# Designing a minibinder against a metal ion binding protein from Didymella rabiei

Target sequence: MDDMDSLSETEIGELRAADNQYVLLLIDVHTHMFSEFLMYRGSQMVGRKDMRGRLHDAVKHHTDKLDPSVSATCRVVVRGYYDIEALAEPMRDRVPRFAATLSAMDPYFDFTYVLGEAAVEQKIVDLYSAVTKDENCKHILLAA

Starting binder: MWLSPDVRAFEDFAKSFARILSGDGNYRIYRVSVEKDPERNELHGYLRFDGDDSVPFRFILRER

Here is the predicted structure of the unmutated complex.
Amino acid sequence: MDDMDSLSETEIGELRAADNQYVLLLIDVHTHMFSEFLMYRGSQMVGRKDMRGRLHDAVKHHTDKLDPSVSATCRVVVRGYYDIEALAEPMRDRVPRFAATLSAMDPYFDFTYVLGEAAVEQKIVDLYSAVTKDENCKHILLAA
Amino acid sequence: MWLSPDVRAFEDFAKSFARILSGDGNYRIYRVSVEKDPERNELHGYLRFDGDDSVPFRFILRER
């Protein structure tokens, strides 16, 4: 049972405003590739939950150390991109399968492919440009 | 040399990120090089692994 009903209108408004904040982690999967150990562990739900939780906690910990004014309810958004046609044969099957299972677990985690030469770089640049104008995006971490 | 809290926090995240992606495999990160870009309000870093491999990593501070 949630005790939120005991909060004042002002307290509810402050919680809602803070609930819109997020920190973005952008990943070029080709420069920061999933290891075979990670994908093997992530073939099971326990391994996938562990990877997601650790990555979420690492971003949150970093944000809390850097900027204590950011809301405790600030969301962690993770976006990873890869070009499926640029993957070598064993990874061409493994990476899309692993990325799909990660993306299915959490609405704020999304690992998807793009097609075309330099399409990953361009996608990341475009997304960065869009989110730098979003006041709710407090910080951007770029692994590229 | 003493590192600023921003650089230290960035270094800690970069090491954690690399460890997570490795699946806790047998690897070594023995240096994180960090540069500040004050014109863009950014920290730029590189992770150095075994041998001469380096992997770019950037933290972008959003100006208020």
């Amino acid at each position: 049972m949630d005790d939120m009903d005991s909060l004042s209108e002002t307290e509810i408004g402050e919680l809602r405003a803070a609930d819109n904040q997020y920190v973005l982690l952008l990943i070029d999967v080709h420069t920061h590739m999933f290891s075979e150990f990670l994908m093997y562990r992530g073939s099971q739900m326990v391994g996938r939950k562990d990877m997601r939780g650790r990555l979420h906690d690492a971003v949150k910990h970093h944000t809390d150390k850097l900027d204590p004014s950011v809301s405790a309810t600030c969301r962690v958004v993770v976006r990873g991109y890869y070009d499926i046609e640029a993957l070598a044969e064993p990874m061409r099957d493994r990476v899309p399968r692993f990325a799909a299972t990660l993306s299915a677990m959490d609405p704020y985690f999304d690992f998807t492919y793009v097609l075309g030469e330099a399409a990953v770089e361009q996608k990341i640049v475009d997304l960065y440009s869009a989110v730098t104008k979003d006041e709710n995006c407090k910080h951007i971490l770029l692994a590229a | 040399m003493w590192l600023s809290p921003d650089v230290r926090a960035f270094e800690d995240f970069a090491k954690s990120f690399a460890r997570i992606l490795s699946g806790d495999g047998n690897y070594r990160i023995y240096r994180v090089s960090v540069e500040k870009d004050p014109e863009r309000n950014e920290l730029h870093g590189y992770l150095r692994f075994d041998g001469d491999d380096s992997v770019p990593f950037r933290f972008i501070l959003r100006e208020r």

All structures and binding effects here are predictions from modelled interfaces, not measurements.

## The binder's helix, loop and third strand

Problem: Binder loop residue G23 hydrogen-bonds through its backbone to target S35. What does G23->E do?

Solution: The predicted effect is negative, so the starting design remains the running best. The glutamate touches target F37 and L38 and forms salt bridges with R41 and R54. However, it lies near the target's acidic D50, and binder D24 loses its bridge to R54, which may outweigh the gains.

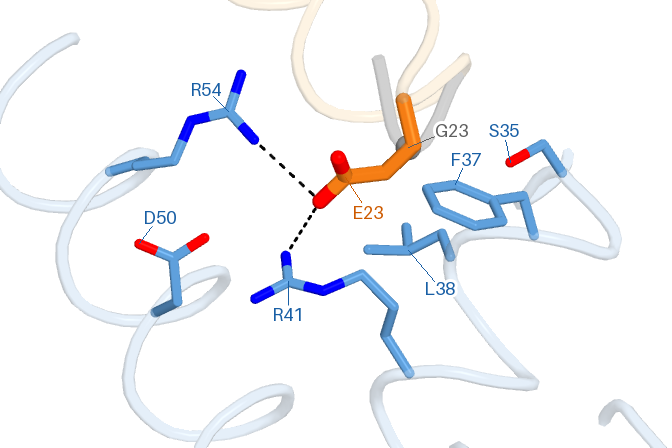
G23->E near target S35, R41, D50 and R54, with the old residue gray, the new one orange and the target blue. Only one of the repeated predictions is pictured each time, with dashes for its possible hydrogen bonds; the text goes by what most predictions agree on, which may be fewer bonds.

Problem: Binder helix residue F13 nestles among target L25, A58, V59, H62 and L141, while strand residue R58 grazes target L142. How do F13->R and R58->K fare together?

Solution: The pair scores far below the running best. No reliable bound arrangement emerges. Placing a charge in a largely nonpolar pocket is the likely cause, though neither substitution is tested alone.

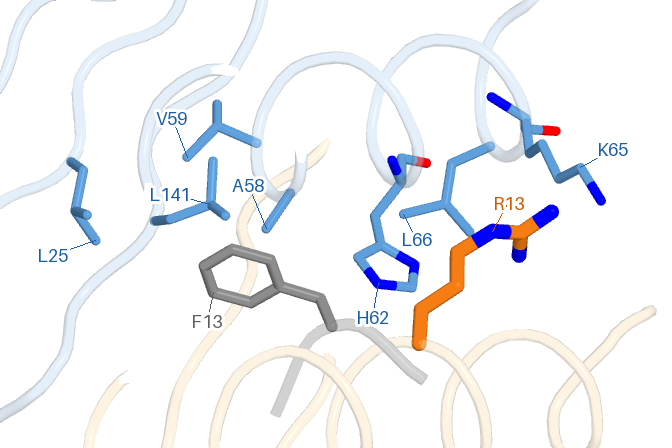
F13->R with target L25, A58, V59, H62 and L141.

Problem: On the binder's third strand, L61 rests against target L66 and H139. What follows from L61->D?

Solution: The substitution is computed to be favorable and is carried forward. Aspartate hydrogen-bonds to target H62 and H139 and touches L141, while binder R58 gains a hydrogen bond to the backbone of target A144. The two histidines seem to suit a small hydrogen-bond acceptor.

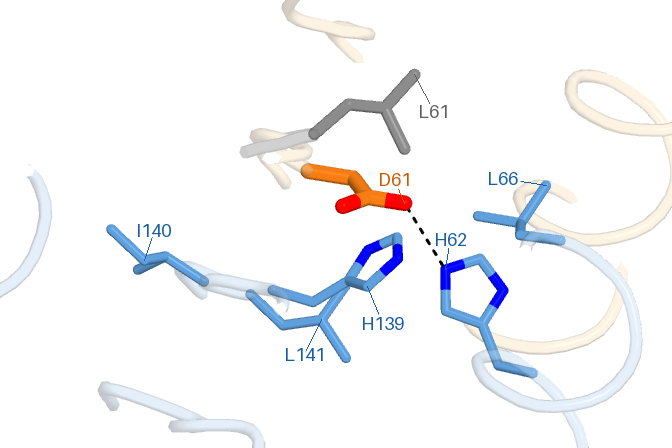
L61->D with target H62, H139 and L141, the old binder laid onto the new pose.

Problem: In the running best, binder F59 lies against target H32 and A143. How does F59->H compare?

Solution: The predicted effect is strongly negative. Histidine finds no lasting contact, and neighboring binder R58 loses its hydrogen bonds to target H32 and A144. The nonpolar ring probably helps seat this stretch of strand.

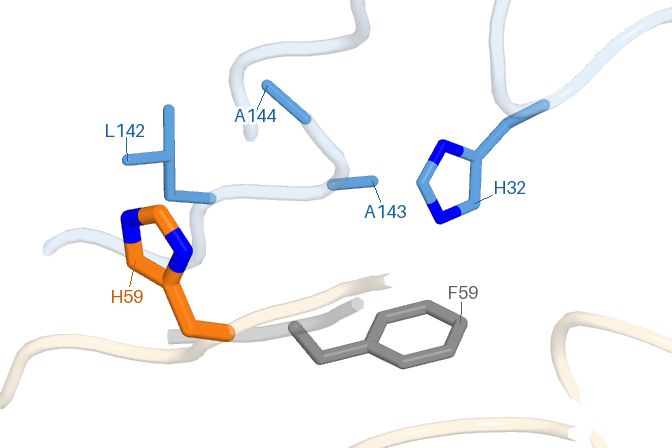
F59->H with target H32, A143 and A144.

Problem: Binder helix residue S16 only brushes target A58. What happens with S16->Y?

Solution: This step scores below the running best. Tyrosine leans on target A58 and hydrogen-bonds to R54, while binder D24 loses its salt bridge to target R41. The bulky ring may disturb this charged region, but the contacts do not settle the cause.

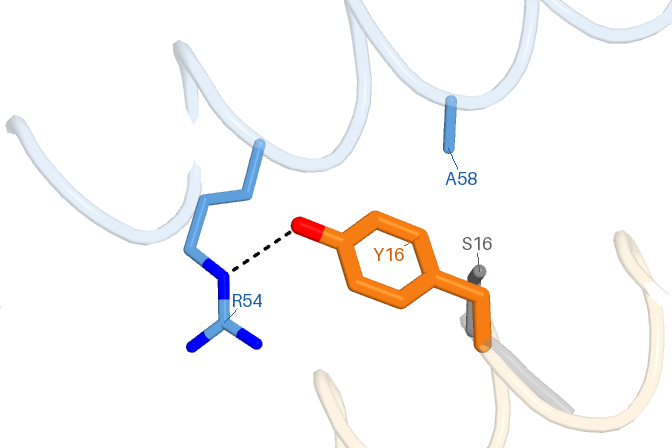
S16->Y with target R54 and A58.

## The helix pocket and the binder's C-terminal stretch

Problem: Binder F13 fills the pocket between target L25, A58, V59, H62 and L141, and binder E63 touches target H139 near D67. What comes of combining F13->A and E63->P?

Solution: The combination is computed to be highly unfavorable. Alanine reaches only target H62, proline still touches H139, and binder F17 shifts toward target A58 and V59. An emptied pocket could be responsible, as could proline distorting the strand.

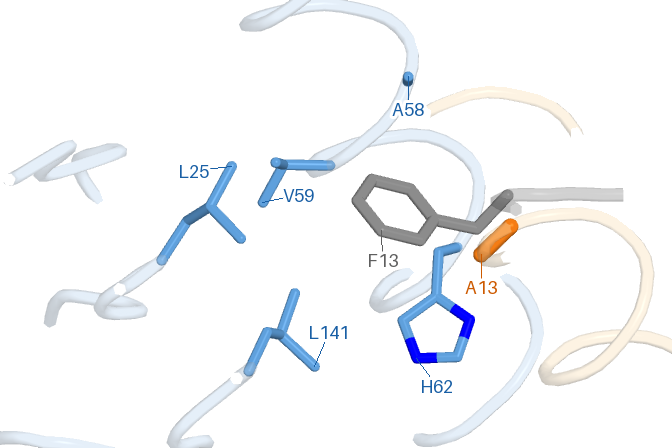
F13->A with target L25, A58, V59, H62 and L141.

Problem: Binder G25 skims target F37. The binder's terminal R64 hydrogen-bonds to the backbone of target T132 and K138 and also touches D134 and E135. Do G25->A and R64->Y help or hurt?

Solution: Their predicted effect is negative. Alanine has no stable partner. Tyrosine keeps both hydrogen bonds but trades packing against target D134 and E135 for T132 and C137. Removing a positive charge beside two acids may matter, as may stiffening the glycine's loop.

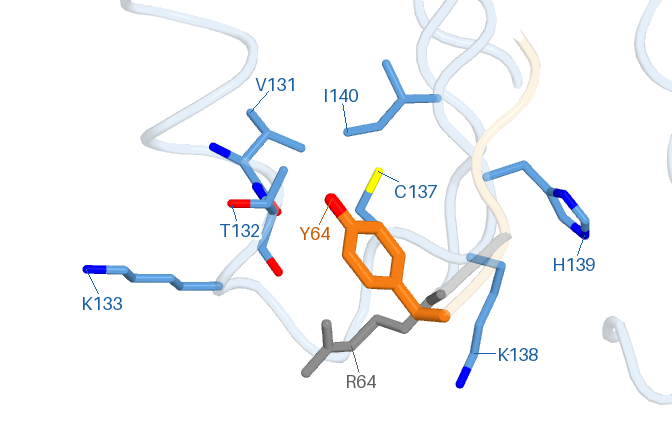
R64->Y with target T132, C137 and K138.

Problem: Binder E63 sits against target H139, close to the acidic D67. Where does E63->S leave the design?

Solution: It scores above the running best and is kept alongside L61->D. Serine hydrogen-bonds to target H139, and binder D61 now packs against that ring too. This bond and relief from charge repulsion plausibly outweigh losses elsewhere, including the bridge from binder D24 to target R41.

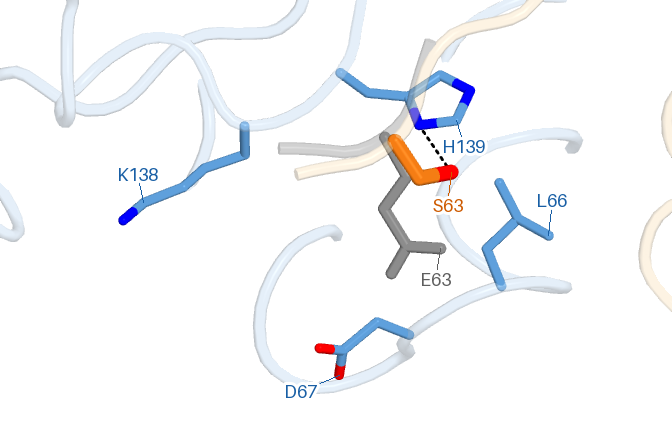
E63->S with target D67 and H139.

Problem: With S63 in the binder, F59 still touches target H32 and A143. What does F59->H do in this background?

Solution: It is computed to be unfavorable. Histidine now hydrogen-bonds to target H62 and H139 and touches L141, but leaves H32 and A143, and binder F13 loses target L25. The new polar contacts apparently cannot replace the original packing.

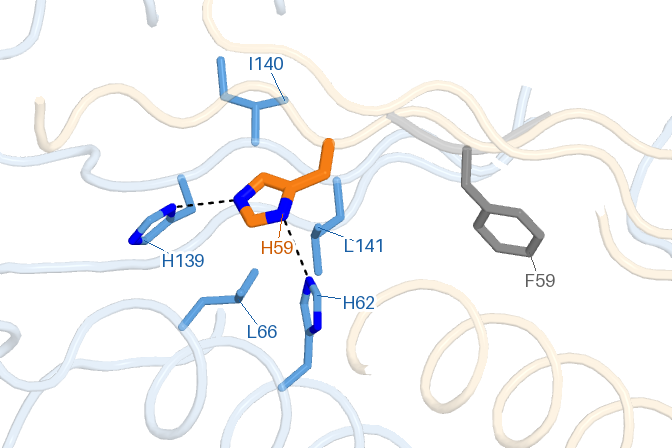
F59->H with target H62, H139 and L141, the old binder laid onto the new pose.

Problem: Binder helix residue A9 touches target K65 and hydrogen-bonds through its backbone to H62. Binder I60 packs against target L142 and pairs with its backbone. How do A9->S and I60->V fare?

Solution: The predicted effect is positive, and both join the running best. Serine hydrogen-bonds to target H62 and stays against K65, while valine preserves the packing and strand pairing. Binder R58 regains a hydrogen bond to target A144, though binder D12 loses its bridge to target K65. These modest changes may refine the fit, but neither can be credited alone.

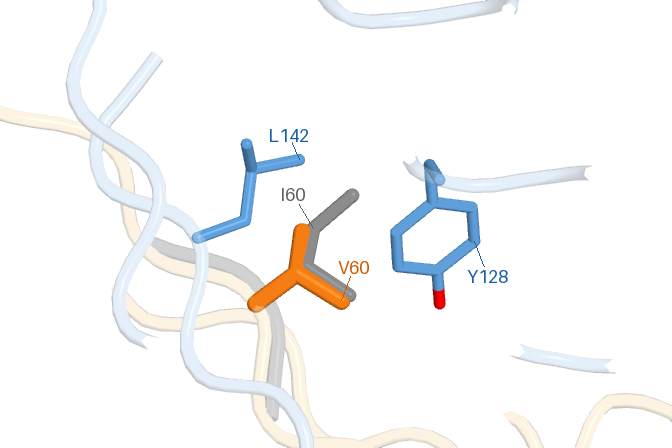
I60->V with target Y128 and L142.

## Around target H32 and R54

Problem: Binder strand residue F57 leans on target H32. What is the effect of F57->L?

Solution: The variant scores below the running best. Leucine touches target A143 instead. Binder V55 and P56 pick up contacts with target H32, while binder R58 loses its backbone hydrogen bond there. The aromatic ring may help keep the strand aligned.

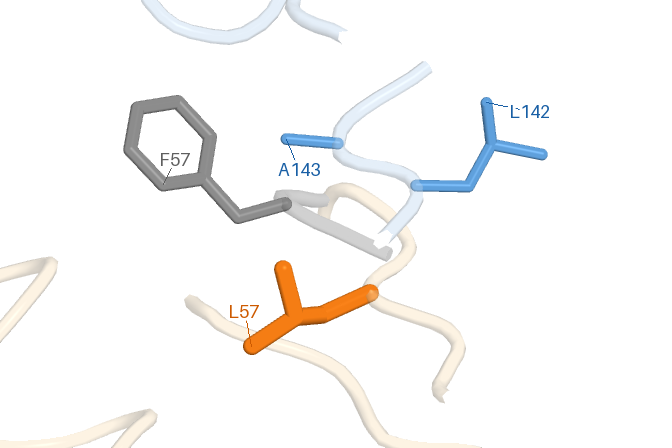
F57->L with target L142 and A143, the old binder laid onto the new pose.

Problem: Binder helix residue F17 is surrounded by target L25, I27, H32, L55 and A143. What does adding a hydroxyl through F17->Y do?

Solution: The substitution is computed to be unfavorable. Tyrosine keeps all those neighbors and adds a hydrogen bond to target H32, so its contacts do not explain the result. Burying a polar group may cost more than the bond returns.

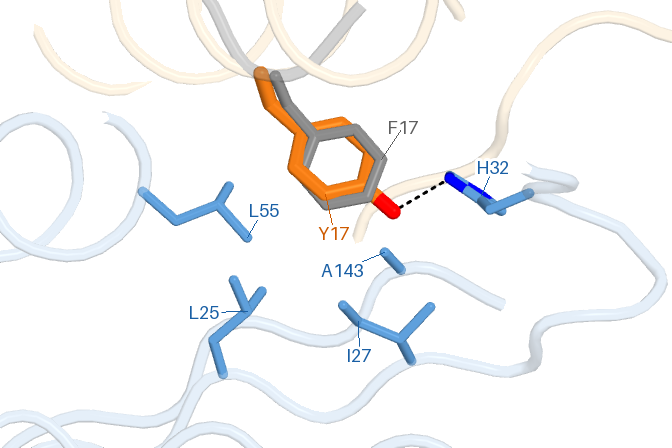
F17->Y with target L25, I27, H32, L55 and A143.

Problem: The binder now carries S9 and V60, with F59 against target H32 and A143. How does F59->H fare here?

Solution: It scores far below the running best. The binder adopts a different pose, in which histidine holds no persistent contact. Taken together, the three backgrounds suggest that this position prefers a nonpolar ring.

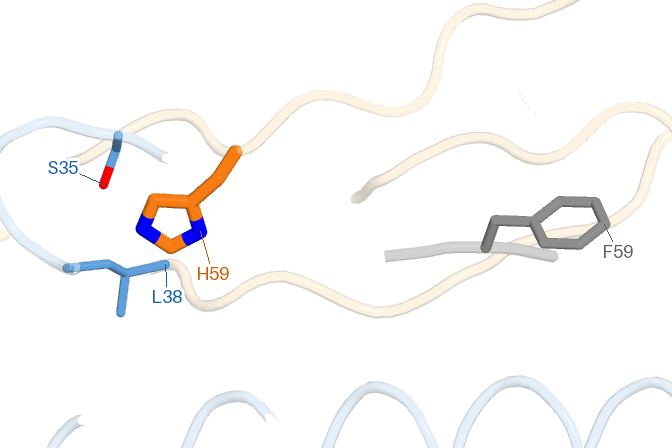
F59->H with target S35 and L38, the old binder laid onto the new pose.

Problem: Binder F17 spans target L25, I27, H32, L55 and A143. What happens with F17->V?

Solution: The predicted effect is negative. Valine reaches only target L55, and binder L21 and R58 lose backbone hydrogen bonding to target S35 and H32, respectively, although L21 stays paired with the S35 backbone. Alongside the tyrosine result, this suggests that the pocket wants both bulk and nonpolar character.

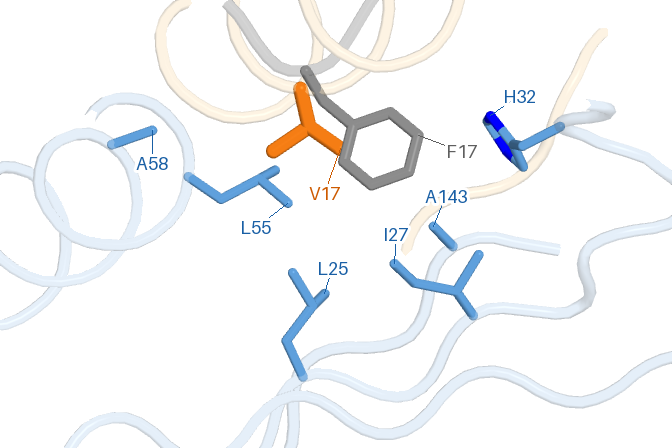
F17->V with target L25, I27, H32, L55 and A143.

Problem: Binder helix residue R19 makes only glancing contact with target R54. What does reversing its charge through R19->E do?

Solution: This step is computed to be unfavorable. Glutamate likewise only grazes target R54 and forms no salt bridge, so the contacts offer no explanation.

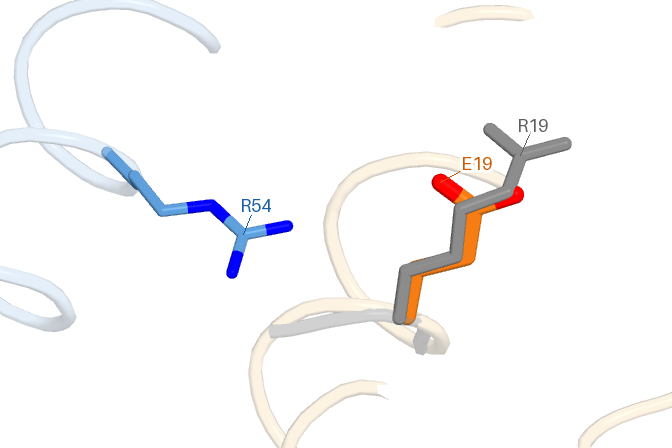
R19->E with target R54.

Problem: Binder loop residue P5 brushes target L66. Binder helix residue L21 touches target H32 and hydrogen-bonds through its backbone to S35. What results from P5->S with L21->S?

Solution: The predicted effect is strongly negative. The binder can no longer be placed with confidence. Losing leucine's packing near the helix end is a plausible cause, but a contribution from replacing proline cannot be excluded.

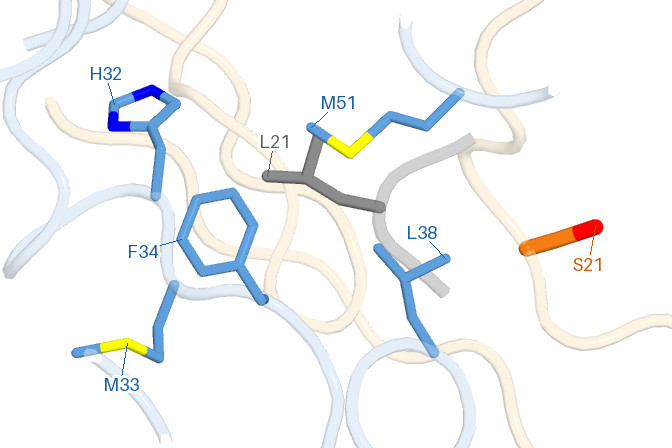
L21->S with target H32, F34 and M51, the variant laid onto the earlier design's pose.

## The whole interface

The overall best design carries A9->S, I60->V, L61->D and E63->S. It scores far above the start, and its interface is predicted with confidence.

Final binder: MWLSPDVRSFEDFAKSFARILSGDGNYRIYRVSVEKDPERNELHGYLRFDGDDSVPFRFVDRSR

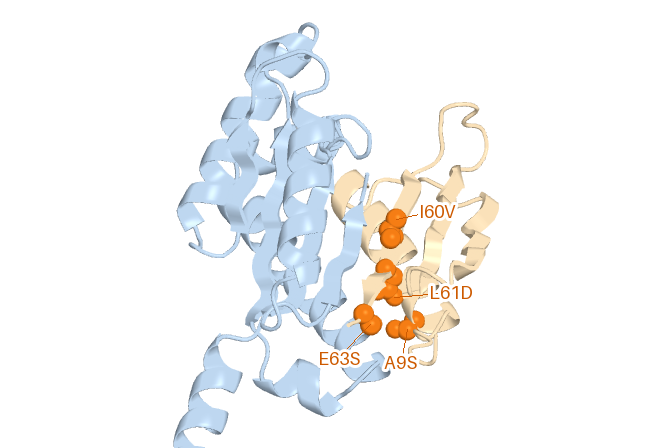
The final complex, with the target pale blue, the binder pale orange and side chains that differ from the start as orange spheres.

The predictions favor a binder helix with large nonpolar anchors: F13 against target L25, V59 and L141, and F17 against I27, L55 and A143. Binder I20 and L21 extend this face. On the binder's strand, they favor phenylalanines at 57 and 59 beside target H32, with a branched nonpolar residue at 60 pairing with target L142.

Near target H62 and H139, they favor short polar side chains, namely binder D61, S63 and possibly S9. They argue against shrinking the aromatic anchors or making them polar, and against placing glutamate near target D50 or D67. An extra hydrogen bond or salt bridge does not by itself improve predicted binding.